# Designing a minibinder against a Bullifex flavodoxin family protein

The target is a flavodoxin family protein from Bullifex: MQACIVIGGKNKDDQGILAVAKALSKGLESQGHSVDIINAYIDNDKKLTFYDYVIVGSSATTAFGGSIPDVISTFLKRCGQVSGKRCLAFVTKGGLRSQKTLSSLMKIMEQEGMYLKYSEVFKNEASALALGKRLNIERNF

The starting minibinder is: DPLMEHKYAVLAQIQALPDKNEAAFVALNIELLEAGNQWRSGRMSAGEFKRELEKYERLAAAN

A model of the two together, with the target as the first chain:
């Protein structure tokens, strides 16, 4: 399968969410999937039309009050047709703000018509790698 | 939509569990999202989905 991981961290240089995305990608690649990591701040004109599975990640920070960075909602409105795509939402960092951030992310993704299959707050790279090794992104016939 | 907000609240309860990565709670996360997808696609009524949400909420609260 062709998958992508769109990240919208606290800024374009958020290394924490990038490290989590790389770990998740490595786990998925160990299953034989092809995975592209897309930074919503940098790759803002990227189209998602040809991906079979779309993963979107955000960082939970107190600066956003439990909302997601505007760059994510802007990207999803511009990335081509994503309605009906199977998807996963994740947030990096634990705590109460993390759950609010994840809910805001899921709401934005579902408003675009995306078909959420799983969601998670990742505390570390190891958890993301473990999920990537076992996450089923195959289409059912 | 009140049902969508209820869905997000129950998902947040599951994510707040200390053992949220146990297979049973991972399955609840997957099943809850799938029930929501069935409701959004018209395969499940609003009443059926509300009963599913209440079931998942009780399962999450029992732990």

All structures and binding outcomes here are computed predictions, not measurements.

## Helix 1 and its charged partners

The first edit is P18K, in binder helix 1, where the proline makes no lasting contact with the target. Our calculations indicate that P18K favors complex formation, and the variant becomes the incumbent, the design on which later edits build. K18 packs against target E120, forms a salt bridge with it and hydrogen-bonds to the target's V121 backbone. Binder Q15 gives up similar packing and backbone contacts, so the new charge pair is a likely source of the gain.

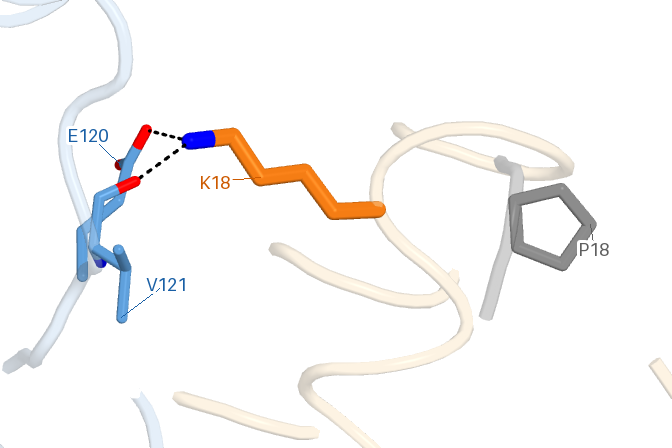
P18K near target E120 and V121, with the old binder overlaid on the new pose, the old side chain gray, the new one orange and target residues blue. Only one of the repeated predictions is pictured each time, with dashes for its possible hydrogen bonds; a bond that most other predictions lack is treated as absent in the text.

Y8E replaces a helix 1 tyrosine that lies across target S103, M106 and K107 and hydrogen-bonds to E110 and the K107 backbone. Set against the incumbent, its predicted binding is inferior. The glutamate still touches S103 and pairs with K107, but binder E5 loses its own bridge to that lysine. Trading salt bridges probably cannot repay the loss of the ring.

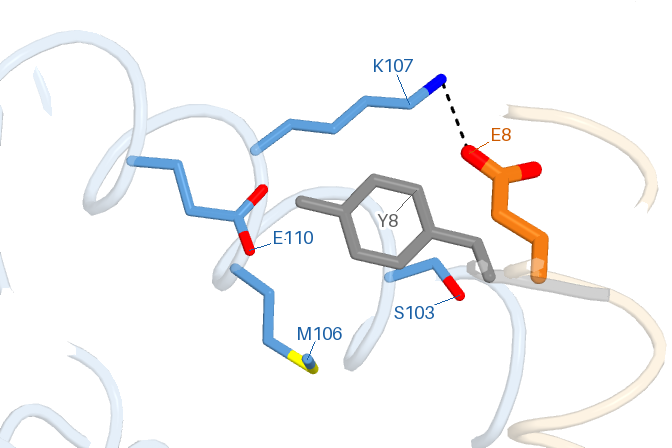
Y8E beside target S103, M106, K107 and E110.

K18F+E34T removes the lysine paired with target E120 and a helix 2 glutamate paired with target K117. Put simply, this binder is expected to stick less tightly. F18 rests against target E120 and K123, while T34 makes no steady contact. Losing both salt bridges plausibly explains the decline, though their shares cannot be separated.

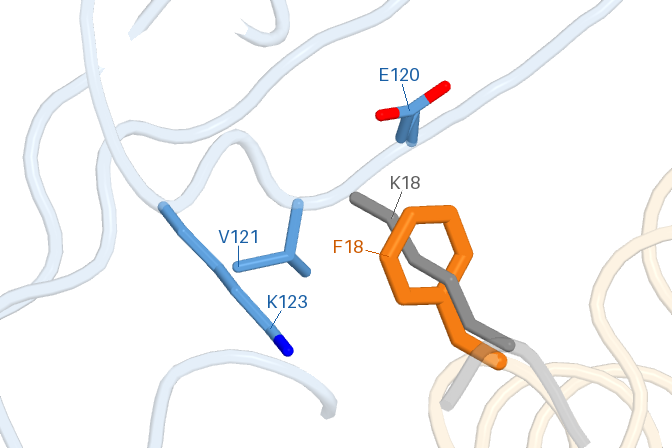
K18F beside target E120, V121 and K123.

K7R exchanges the helix 1 lysine that pairs with target E110 for another positive residue. The variant is predicted to bind less avidly than the incumbent. R7 keeps the bridge, but binder Y8 loses its hydrogen bonds and binder E5 its bridge to target K107. The bulkier guanidinium group may unsettle its neighbors.

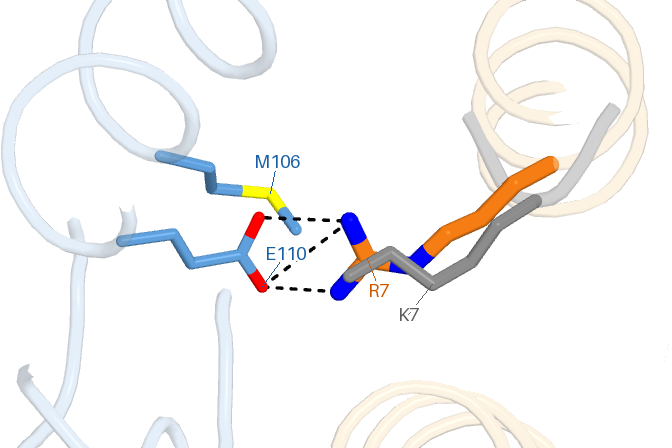
K7R beside target M106 and E110.

## The target's strand and helix faces

K18Y+L33W changes the partner of target E120 and V121, along with a helix 2 leucine nestled against target M106, L116 and Y118. The variant's modelled affinity decreases. Y18 turns to target K123 and S127, while W33 keeps the leucine's partners and adds K117 and S119. Wider contact apparently does not offset the salt bridges lost at binder positions 18 and 7, although either edit could be responsible.

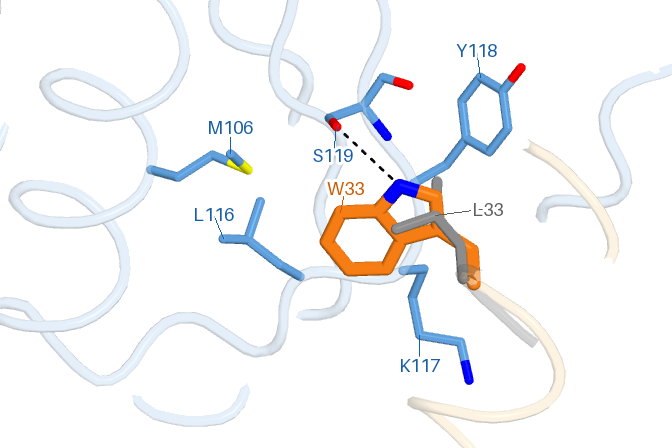
L33W with target M106 and L116 through S119, the old binder overlaid on the new pose.

K7M puts a neutral chain of similar length in place of the lysine bridging to target E110. The calculations indicate that it disfavors complex formation. M7 only grazes E110, suggesting that a long, flexible side chain is not enough without the charge.

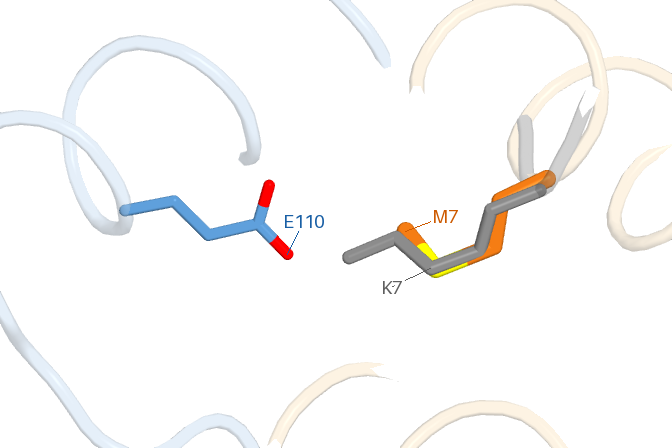
K7M beside target E110.

N37Q lengthens a helix 2 amide that lies against target Y115 and hydrogen-bonds to the L116 backbone. Compared with the incumbent, its computed binding is inferior. Q37 keeps the packing but loses the hydrogen bond. A backbone partner has little freedom to move, so the extra methylene probably puts the amide out of register.

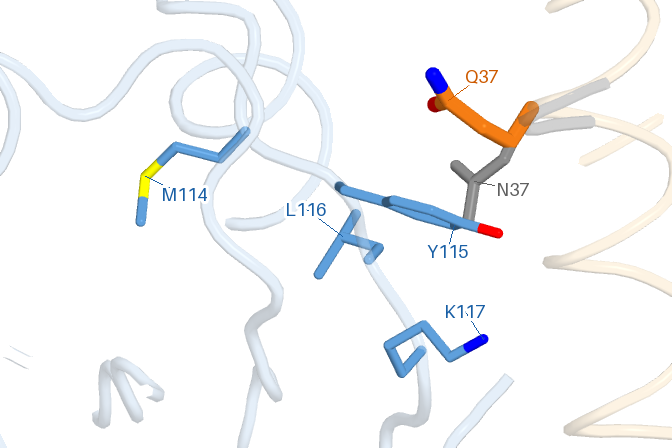
N37Q beside target M114, Y115, L116 and K117.

K7E reverses the charge of the lysine paired with target E110. In short, the model has this binder holding on less tightly. E7 brings a negative charge close to E110, and binder R40 loses its hydrogen bond to that residue's backbone. Repulsion in place of attraction is the likely cause.

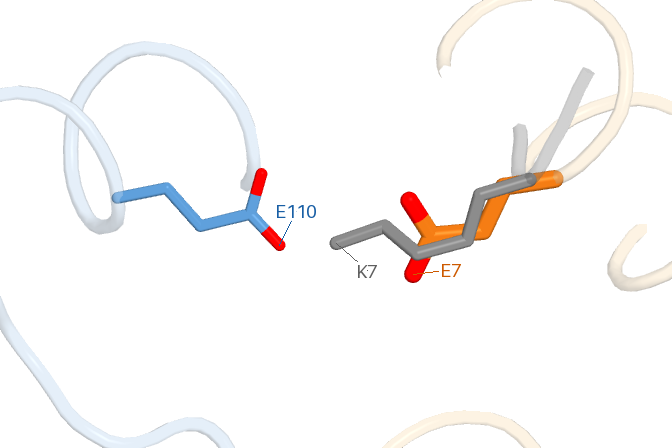
K7E beside target E110.

## The nonpolar contacts

Y8A+F25E removes two rings: Y8, which covers target S103, M106 and K107, and F25 in helix 2, which leans on target Y118 and E120. The variant is expected to bind far less avidly than the incumbent. A8 scarcely reaches S103, and E25 hydrogen-bonds to Y118 without the former packing. Lost aromatic surface probably matters, as may a new acid near E120.

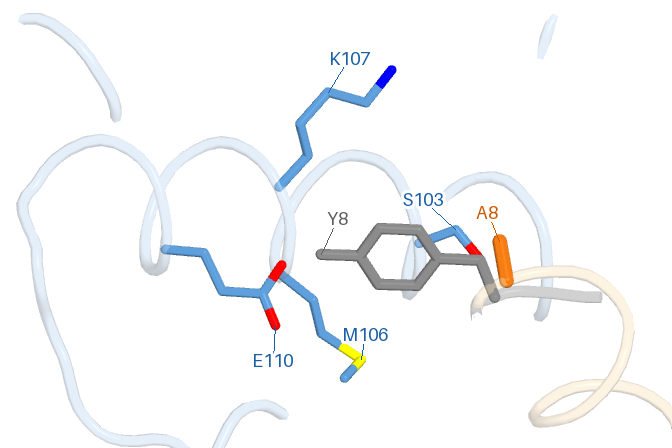
Y8A beside target S103, M106, K107 and E110.

F25L alone swaps the ring against target Y118 and E120 for a smaller hydrophobic group. Predicted affinity decreases sharply. The model cannot place the binder with confidence, so there are no new contacts to interpret. Phenylalanine's size or flat shape may be needed here.

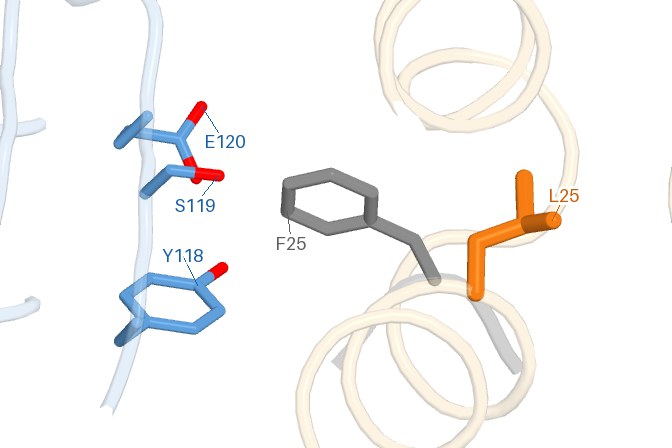
F25L with target Y118, S119 and E120.

A12L+L33A enlarges a helix 1 alanine touching target Q99 and trims the leucine against target M106, L116 and Y118. Our calculations indicate that the pair strongly disfavors complex formation. No reliable bound arrangement emerges. Crowding at position 12 and a cavity at position 33 are both plausible causes.

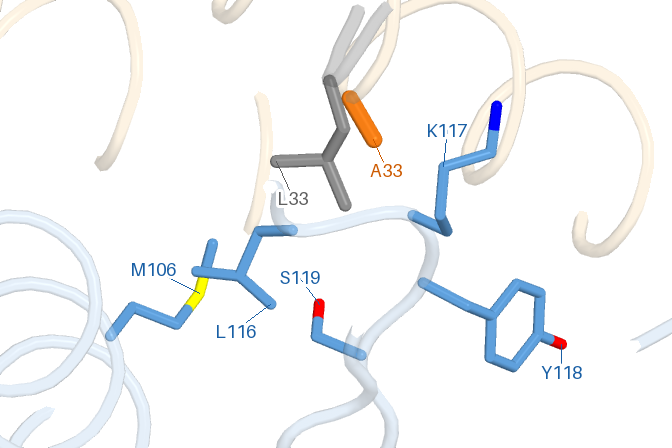
L33A with target M106 and L116 through S119.

## The strand at Y118 and S119

N29R replaces a helix 2 asparagine that rests on target Y118 and hydrogen-bonds to both the backbone and side chain of S119. Against the incumbent, its predicted binding is far inferior. R29 keeps the packing and backbone bond, hydrogen-bonds to Y118 and forms a salt bridge with target E120. However, binder K18, F25 and I30 all lose packing contacts, so accommodating the long, charged arginine seems to cost more than it brings.

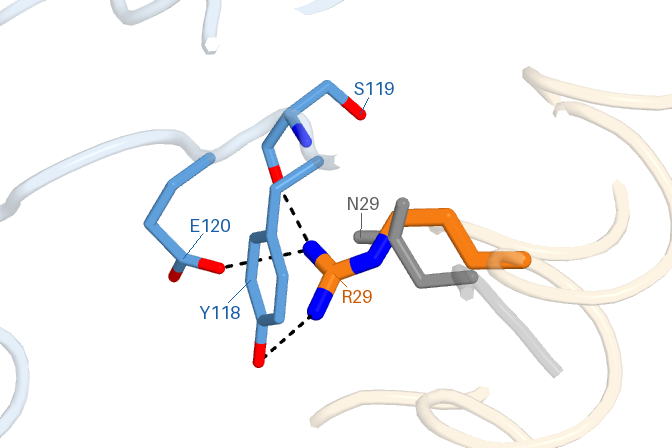
N29R beside target Y118, S119 and E120.

N29Y puts an aromatic ring in place of the same asparagine at target Y118 and S119. Put simply, the binder is predicted to stick more tightly, and P18K+N29Y becomes the incumbent. Y29 lies against Y118 and hydrogen-bonds to the S119 side chain. Elsewhere, binder Y8 gains packing with target E110, and binder R40 and S41 with target Y115, while binder L11 and K18 lose contacts. The benefit may come from this resettling of the interface.

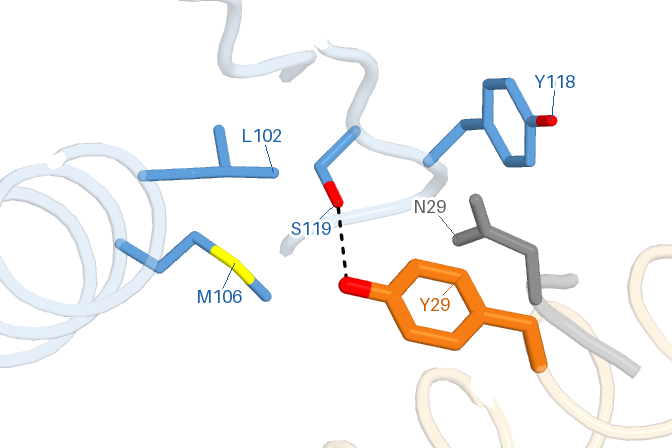
N29Y beside target L102, M106, Y118 and S119.

## From the target's helix to the Y115 loop

Y8M+L33F alters the tyrosine spanning target S103, M106, K107 and E110, and the leucine that now touches only target Y118. The variant is expected to bind much less avidly than the incumbent. Its placement is too uncertain to show contacts. The result fits the earlier losses on replacing Y8, but a larger residue at position 33 could also contribute.

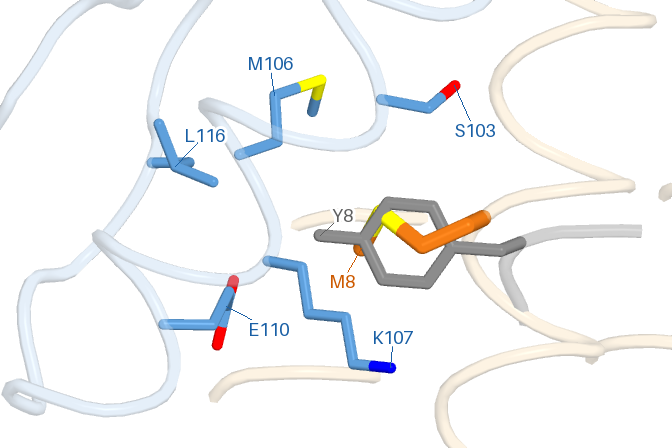
Y8M with target S103, M106, K107, E110 and L116.

L33I+E34D reshapes the leucine on target Y118 and shortens the acid paired with target K117. Computed affinity falls steeply, and no trustworthy complex is available to explain why. Both edits preserve chemical class, which suggests that branching, reach or their lower helix propensity matters.

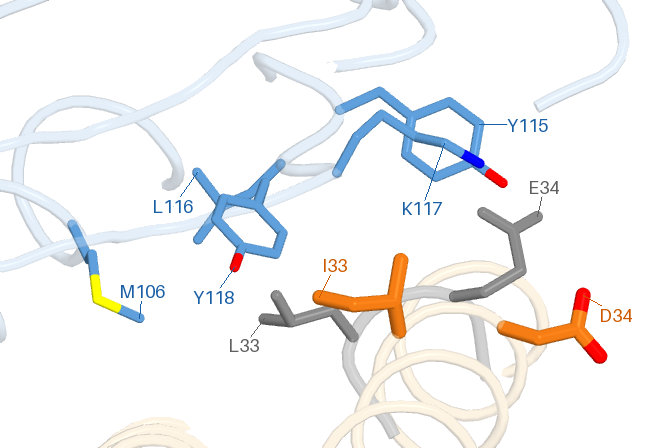
L33I+E34D with target M106 and Y115 through Y118.

N37D turns the amide that contacts target Y115 and the L116 backbone into an acid. The calculations indicate that it strongly disfavors complex formation. The binding mode is uncertain, but aspartate's side chain adds charge and cannot donate a hydrogen bond. Together with N37Q, this suggests a need for both asparagine's length and its amide.

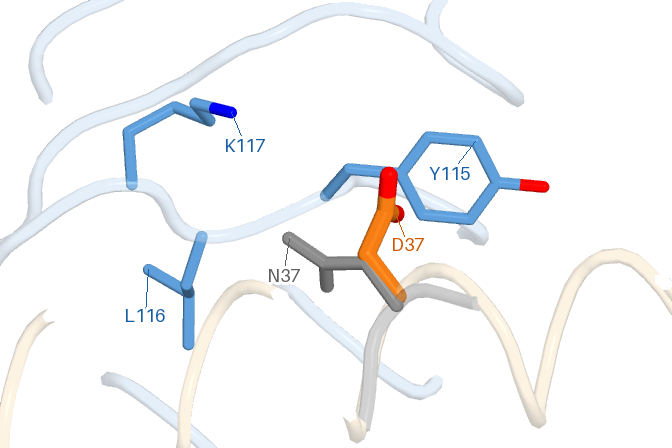
N37D overlaid on the earlier design's pose, with target Y115, L116 and K117.

## Around S119 and Q99

Y29V shrinks the tyrosine that lies on target Y118 and hydrogen-bonds to S119. Its predicted binding is about the same as that of the incumbent, which stays. V29 retains the Y118 contact without the hydrogen bond, while binder L11 and K18 regain contacts and binder Y8 and R40 lose some. These shifts may cancel, and neither the ring nor its hydrogen bond appears essential.

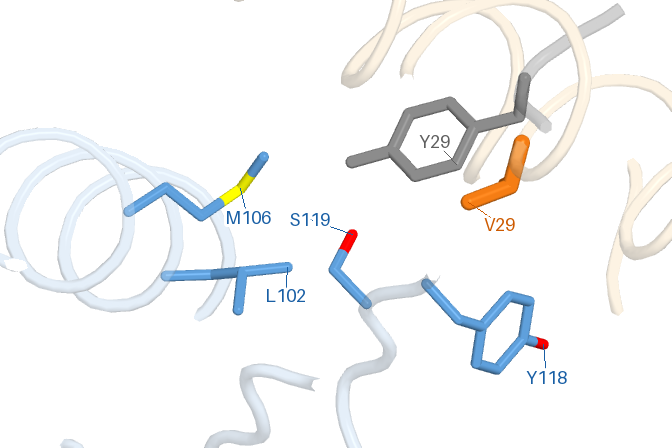
Y29V beside target L102, M106, Y118 and S119.

Y29Q+N63Q changes that same tyrosine and the binder's terminal residue, which has no persistent target contact. In plain terms, this binder is predicted to stick more tightly, and it becomes the incumbent. Q29 packs against target Y118 and S119 and hydrogen-bonds to the serine's backbone and side chain, while binder L11, K18 and F25 recover contacts. Q63 still has no steady partner, so Q29 is the likelier contributor, though no variant isolates it.

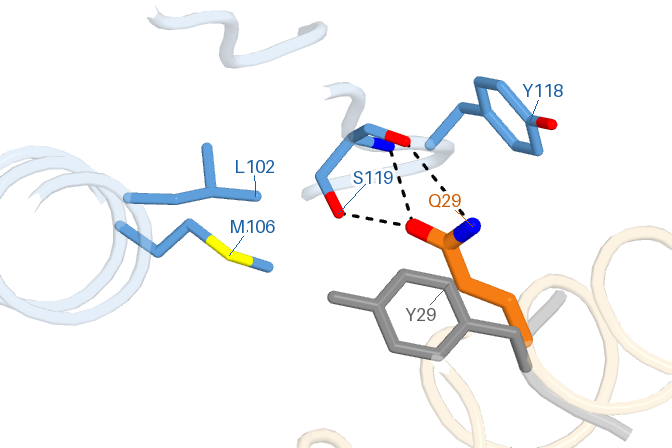
Y29Q beside target L102, M106, Y118 and S119.

K7R+Q15R replaces the lysine paired with target E110 and a helix 1 glutamine that touches target Q99 and hydrogen-bonds to S119. The variant is expected to bind less avidly than the incumbent. R7 keeps its bridge, and R15 leaves S119 to contact target Q99, L102 and S103. Binder E5 and Y8 lose polar links to target K107, as with K7R alone, so Q15R need not be the cause.

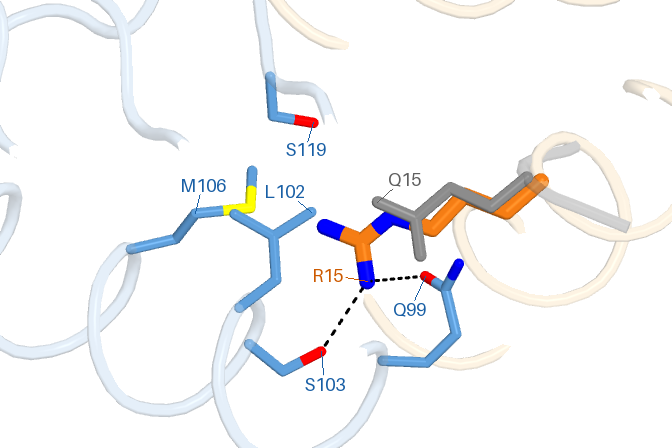
Q15R beside target Q99, L102, S103, M106 and S119.

## The whole interface

The best design carries P18K+N29Q+N63Q and is predicted, with a confidently modelled interface, to bind far better than the start: DPLMEHKYAVLAQIQALKDKNEAAFVALQIELLEAGNQWRSGRMSAGEFKRELEKYERLAAAQ

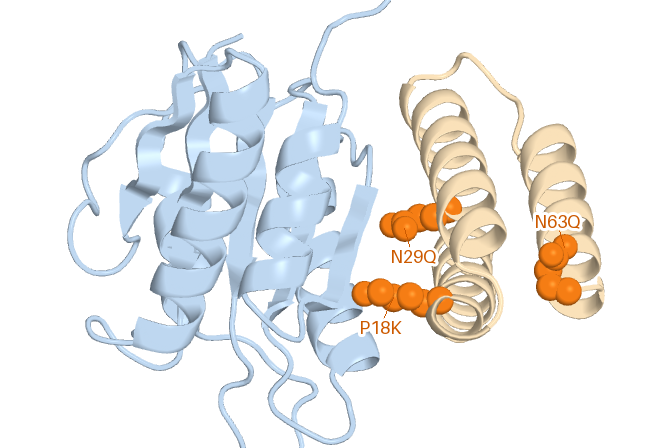
The final complex, with the target pale blue, the binder pale orange and side chains that differ from the start as orange spheres.

The predictions favor a binder that combines close packing with well-placed charges. On helix 1, they favor tyrosine at position 8 across the target's helix, and lysines at 7 and 18 to meet target E110 and E120. On helix 2, they favor phenylalanine at 25 and asparagine at 37, which reaches the target's L116 backbone. Position 29 accepts varied uncharged residues against target Y118, with glutamine in the best design. Binder L33 against the nonpolar patch and E34 opposite target K117 also look worth keeping, although both were changed only alongside other edits.

The predictions disfavor acids at binder positions 7, 8 and 37, arginine at 7 or 29, and removal of the rings at 8 and 25. Even conservative swaps can be costly, and an added salt bridge may not help when neighboring residues lose their contacts.